# A minibinder against a gammaproteobacterial cytochrome c

The starting design was an 89-residue helical minibinder, set against cytochrome c from a Gammaproteobacteria bacterium. All structures and binding changes here were computed, not measured.

Target sequence: MADAKGDIAYRQGAFKVVGGHMSSMVAIMRGQVRQENFAMHAQGMADIAKVIPSVFPEGSGEGKTEALAKIWTDKAGFEKRVNDFTSAAEGLAAAASGGDMSQIGPAFRKLGGSCKGCQDNYREEH

Starting design: SAFREIMAEDQSPAVLTVLAIALGIAATVKHNPKMSREEKLALVREAFEAWRTSDPKSKENKRLLYAAVVEILEEEVPPDVLQEVEGEQ

Predicted structure:
């Protein structure tokens, strides 16, 4: 598996992008600063979510954690969690770009919940 | 540097998730002021469940969640919700 380390490194970078957008959006909402940038971060989340389904190729698991094994042994369940994340990110981006303040709260809550579903697959690695 | 100090408040993925849920709840309540008490309590239970299953040992995250919930409800956390968080559910 000549590129297994590369695939793992890419996946880690992709999740750092997810974390960065999430962290900035949280800071914007907590501090009520830079609100004009929220939509860009929401769209960035939707954009990075498009690659997330592809960053778990066969053979790129570490084999040490039950959560990582679950990604490959329960592909249907994992695909659903990724689809929930992608859908939540797109919903937030739409609400933010349209200026619909009544939808931003529900969409952001839904994004947080979808992140928790994915994190439950990785929490046991730590 | 000032930039690194801002980033020094980095939160773990589990904390960011709980904060995103709590902040989303606060924004939801802010833009729906006629929400019933039962609807508000359902959102609070969702937030505590997320915290309980993410990183229950982080006292700072629990404190941040409590602060957000109290701000939303303008009242203390209901005793039954508190028991779910601390007793073990």

The binder's second helix lay across two helical stretches of the target. Its L16, L19, A20 and L23 covered a largely nonpolar patch formed by target M22, S23, V26, M29 and F108, while its I21 rested over target G112 and G113. From the binder's third helix, E46 made a salt bridge with target R109 and T53 a hydrogen bond to target K116.

## The central helix and its flanks

In round 1, incorporating T17S and D55R was predicted to boost affinity greatly. Binder T17 had leaned on target K116 and hydrogen-bonded to Q119; the smaller serine gave up that bond and nestled against C115 and K116. Loop position 55, previously without a steady contact, now grazed target R123. A closer fit at 17 may have helped, but neither swap was tested alone. Both were carried forward as the current lead.

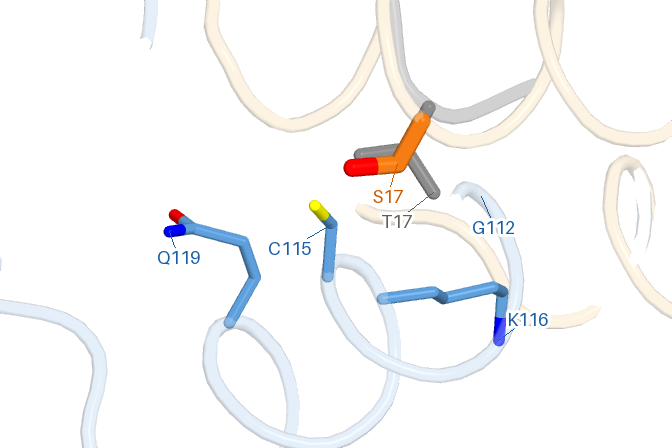
T17S beside target C115, K116 and Q119, with the old side chain gray, the new one orange and target residues blue. Each close-up shows one of several predicted models, with close polar atoms joined by dashes; a bond that most other predictions lack is treated as absent in the text.

In round 2, the predicted consequence of L16V, S17L and L23V was much weaker binding. Valine at 16 kept target M22 but lost S23 and V26, and valine at 23 also lost V26. Leucine at 17 added a contact with M22. The shorter side chains probably left the nonpolar patch poorly covered.

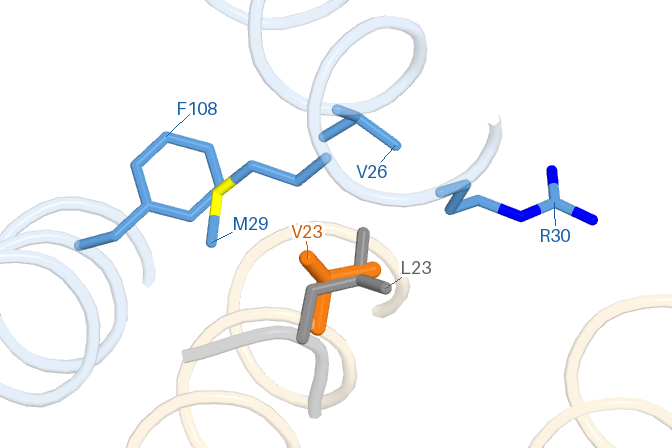
L23V with target V26, M29, R30 and F108.

Round 3's set, L23I, K30E and T53L, fell far short of the current lead in the predictions. The model could not place the binder reliably. Isoleucine branches nearer the backbone than leucine and may have fitted poorly among target V26, M29, R30 and F108, while leucine at 53 could not hydrogen-bond to target K116. Binder K30 had held no steady contact.

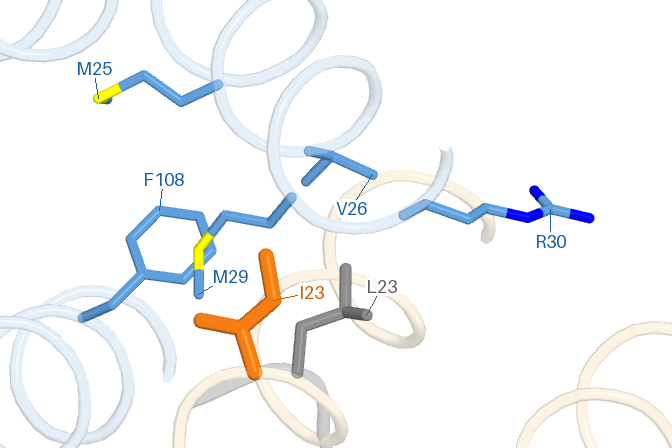
L23I laid onto the earlier design's pose, near target V26, M29, R30 and F108.

In round 4, adding A27L and N32I was expected to leave affinity about the same. Binder A27 had only brushed target M29 and G105, whereas leucine reached M101, I104 and G105. Isoleucine at 32 found a new contact with target S102. This edge evidently had room, but the extra contacts brought no clear predicted gain, and neither swap was kept.

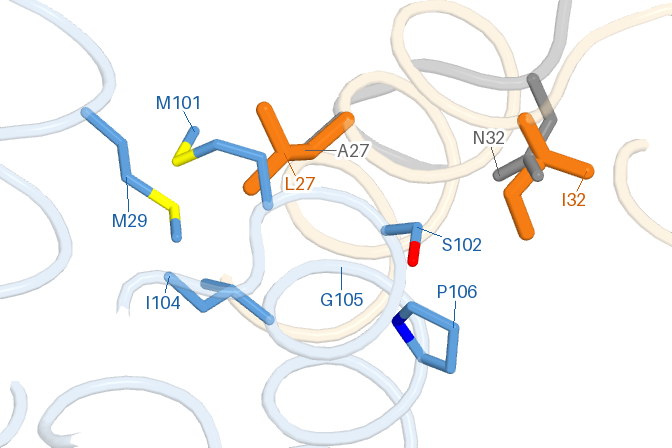
A27L and N32I near target M101, S102, I104 and G105.

Round 5 combined I21S, A27Y and E46W, and the computed result was sharply weakened binding. No dependable pose emerged. Glycines leave a shallow hollow on a helix, and serine probably filled the one at target G112 and G113 less well than isoleucine. Tryptophan also removed the charge that paired with target R109, and tyrosine may have been too large at 27.

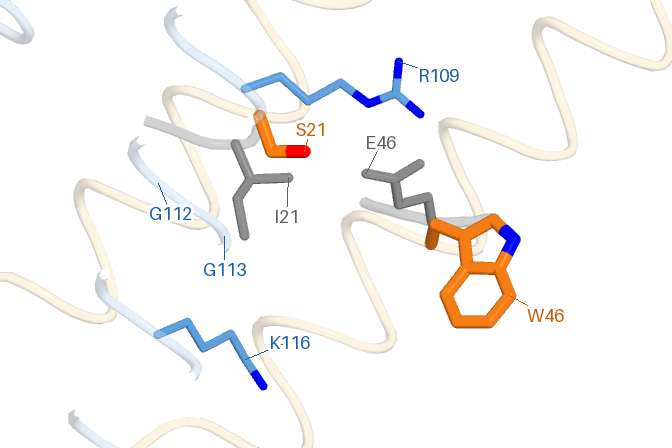
I21S and E46W laid onto the earlier design's pose, by target R109, G112 and G113.

In round 6, the variant with P13I, L19H and E46L was predicted to underperform the current lead badly. Its placement was uncertain. Binder P13 had rested on target Q119, and L19 on V26. Histidine offered that valine a more polar partner, and leucine at 46 could not form the salt bridge to target R109; either could have contributed.

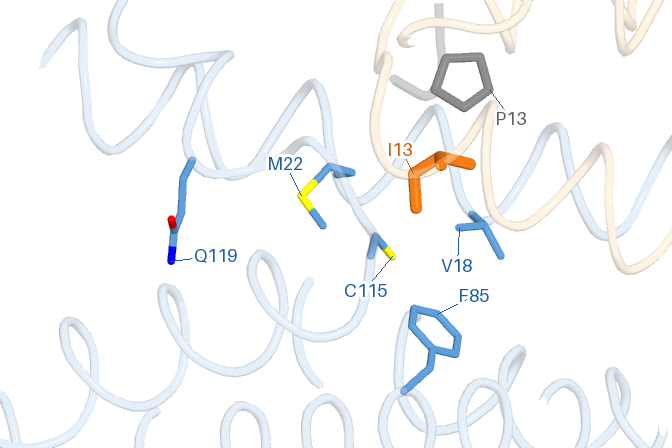
P13I near target M22, C115 and Q119.

## The face over target M22, V26 and F108

Introducing L19N, G24M and A27S in round 7 was predicted to reduce affinity steeply. The model settled on no clear arrangement. Binder G24 had skimmed target G105, P106, F108 and R109 even without a side chain, so methionine may have pushed the helices apart. Asparagine also put a polar group beside target V26, and serine altered a position that had made only light contact.

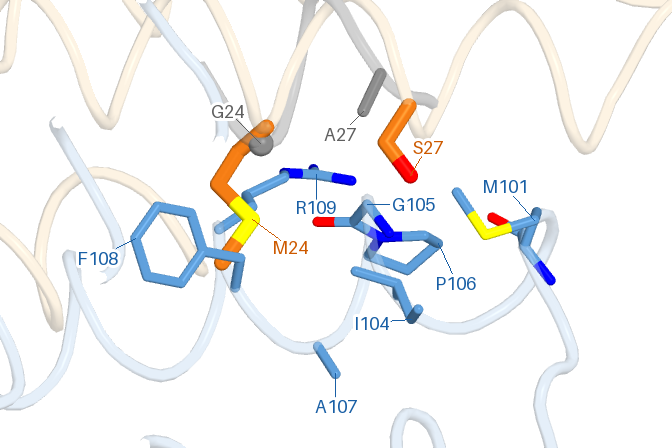
G24M and A27S laid onto the earlier design's pose, opposite target G105, P106, F108 and R109.

The modelled effect of S17D and A20Q in round 8 was a large loss of binding. The complex became poorly defined. Binder A20 had tucked its methyl group against target M22 and F108, a greasy spot seemingly ill suited to a long polar glutamine. Aspartate put a charge where serine had sat against target C115 and K116.

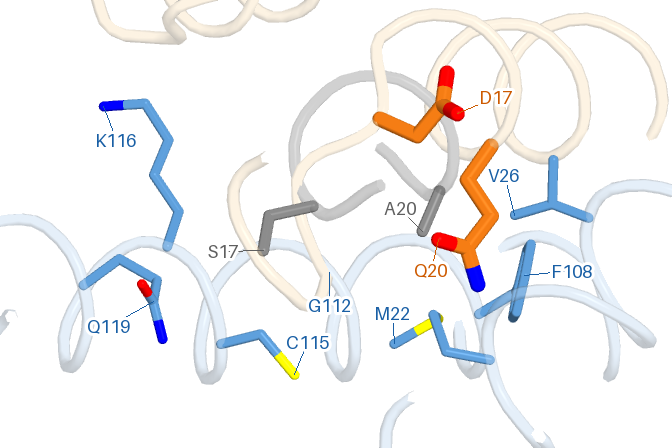
A20Q and S17D laid onto the earlier design's pose, near target M22, F108, C115 and K116.

Round 9 paired A20Q with A27G and ranked far below the current lead in predicted binding. Again there was no trustworthy pose. Glutamine facing target M22 and F108 was common to this round and the previous one, making it the likelier cause, although glycine at 27 could also have loosened the binder's helix.

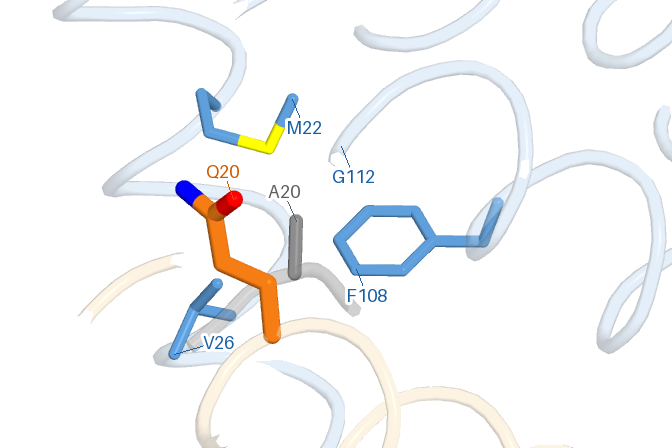
A20Q with target M22, V26, F108 and G112.

In round 10, incorporating L16Q, G24Y and L64F was expected to lower affinity greatly. The binder had no well-defined position. Glutamine replaced a nonpolar cover over target M22, S23 and V26, and tyrosine put a ring in the narrow gap by target G105 and F108. Phenylalanine enlarged a fourth-helix residue that had touched target R30. Crowding at 24 was plausible but not isolated.

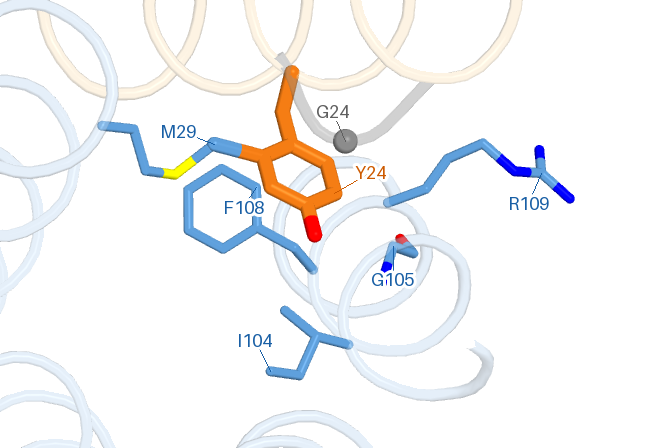
G24Y facing target G105, F108 and R109.

For round 11, the predicted consequence of L16R, G24Y and R55Y was far weaker binding. The docking was again uncertain. Besides repeating the tyrosine at 24, this set brought a charge to the patch around target M22 and V26. Position 55 had only grazed target R123, so its contacts offered little explanation.

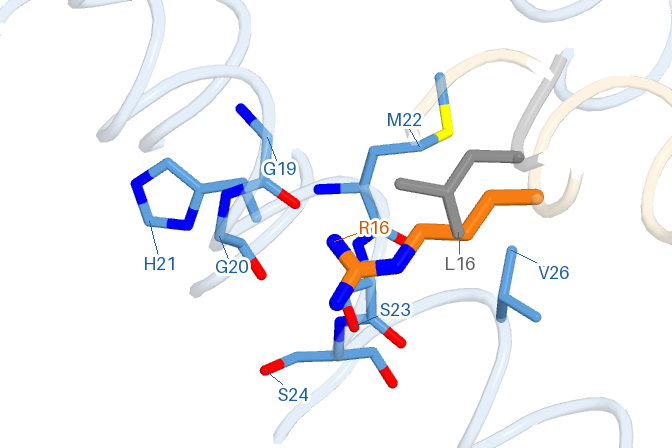
L16R laid onto the earlier design's pose, near target M22, S23 and V26.

## Around target R30 and R109

Round 12's set, L23F, E46D and E60P, trailed the current lead by a wide predicted margin. No reliable complex was obtained. Phenylalanine may have overfilled leucine's place between target V26, M29 and F108. Aspartate kept the charge at 46 but had less reach toward target R109. Proline removed binder E60's salt bridge to target R30 and may have distorted the fourth helix.

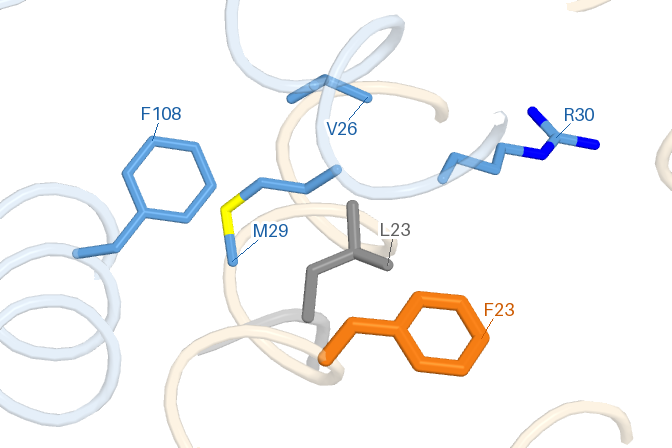
L23F laid onto the earlier design's pose, among target V26, M29, R30 and F108.

Making L16Y and I21D in round 13 was predicted to cut affinity severely. The binder shifted. Tyrosine kept target M22 and S23 but lost V26, and aspartate left target G112 and G113 for a salt bridge with R109. Binder T28 came off target P106, and binder A50 and T53 came off K116. The new ion pair apparently could not repay those losses.

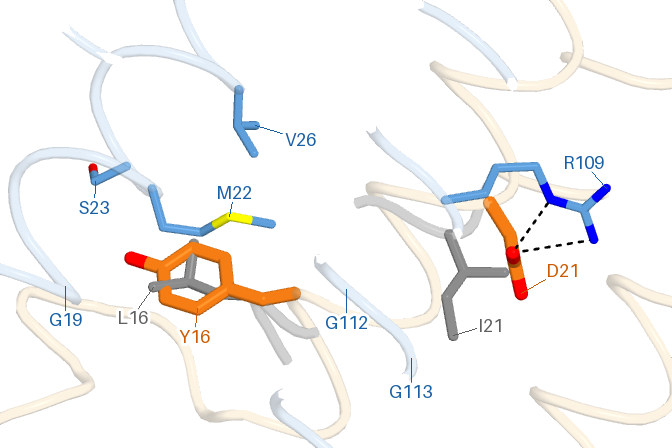
L16Y and I21D with target M22, S23, R109, G112 and G113.

In round 14, E46V with R55V led to greatly weakened binding in the model. The pose could not be resolved. Valine could not pair with target R109 as binder E46 had, while R55 had made only a glancing contact with target R123. The missing salt bridge was the more likely explanation, consistent with every other swap at 46.

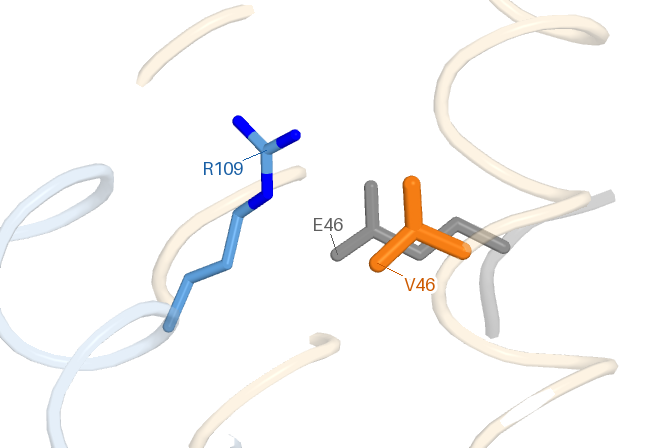
E46V laid onto the earlier design's pose, beside target R109.

In round 15, A14S, L19F and L23M together were computed to do far worse than the current lead. The model found no convincing placement. Binder A14 had made no steady contact, which pointed toward the other swaps. Both stayed nonpolar, so shape may have mattered: a bulky ring against target V26, and a flexible chain in leucine's place by M29 and F108.

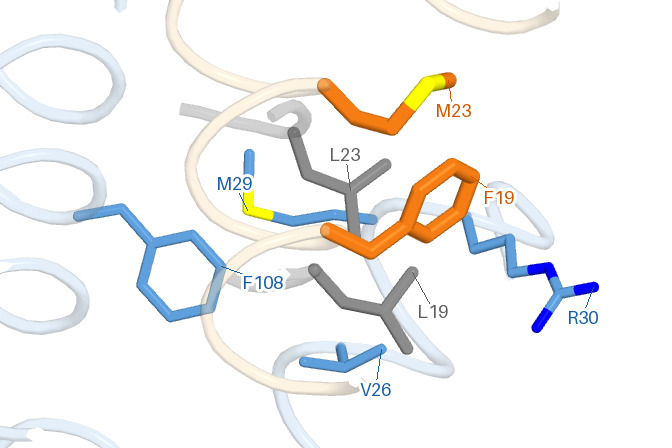
L23M and L19F laid onto the earlier design's pose, near target V26, M29 and F108.

Incorporating L19V, E60D and L64M in round 16 was predicted to raise affinity greatly. Valine kept the contact with target V26, while positions 60 and 64 both let go of target R30. Binder E71 now formed a salt bridge with R30, and binder F3 settled against V26 and R30. The swaps may have allowed this repacking, though their separate effects were unknown. All were kept.

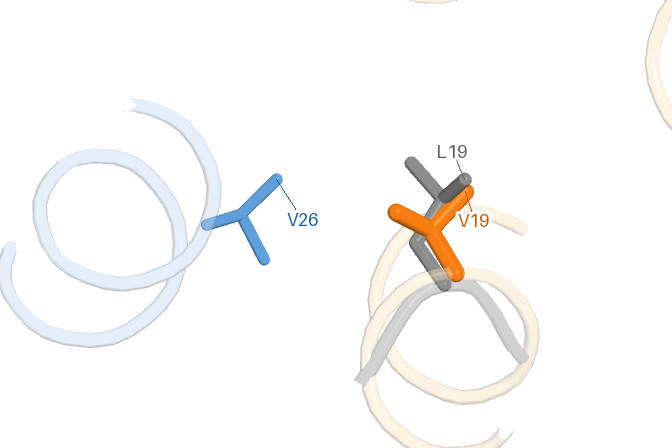
L19V against target V26.

## What the target wants

The best design came from round 16. It carried T17S, L19V, D55R, E60D and L64M, had a confidently modelled interface, and was predicted to bind far better than the start.

Final design: SAFREIMAEDQSPAVLSVVAIALGIAATVKHNPKMSREEKLALVREAFEAWRTSRPKSKDNKRMLYAAVVEILEEEVPPDVLQEVEGEQ

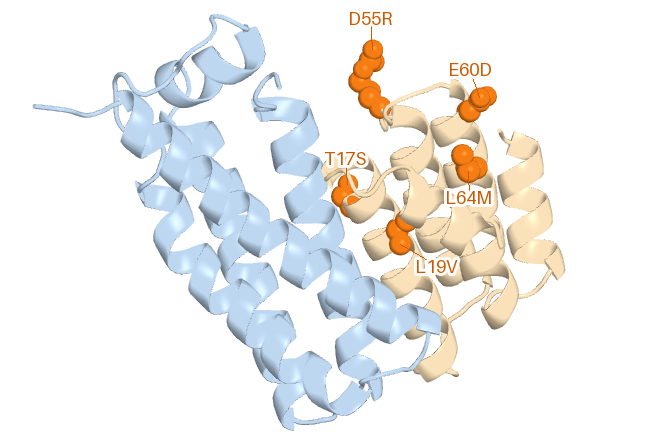
The final complex, with the target pale blue, the binder pale orange and side chains that differ from the start as orange spheres.

The predictions favored a closely fitted, nonpolar second helix: leucine at binder 16 and 23 and a compact aliphatic residue at 19 over target M22, V26, M29 and F108, with isoleucine at 21 over G112 and G113. They favored small residues where the helices approached closely, namely serine at 17, alanine at 20 and glycine at 24.

Around this core, the favored design met the target's basic residues with polar partners: binder E46 for R109, T53 for K116, and E71 and E75 for R30. Sets that put polar groups in the core, added bulk at 20 or 24, or replaced L23 or E46 were all predicted to bind much worse, and extra nonpolar contact at 27 and 32 offered no clear benefit. Because every round combined swaps, these preferences remained inferences.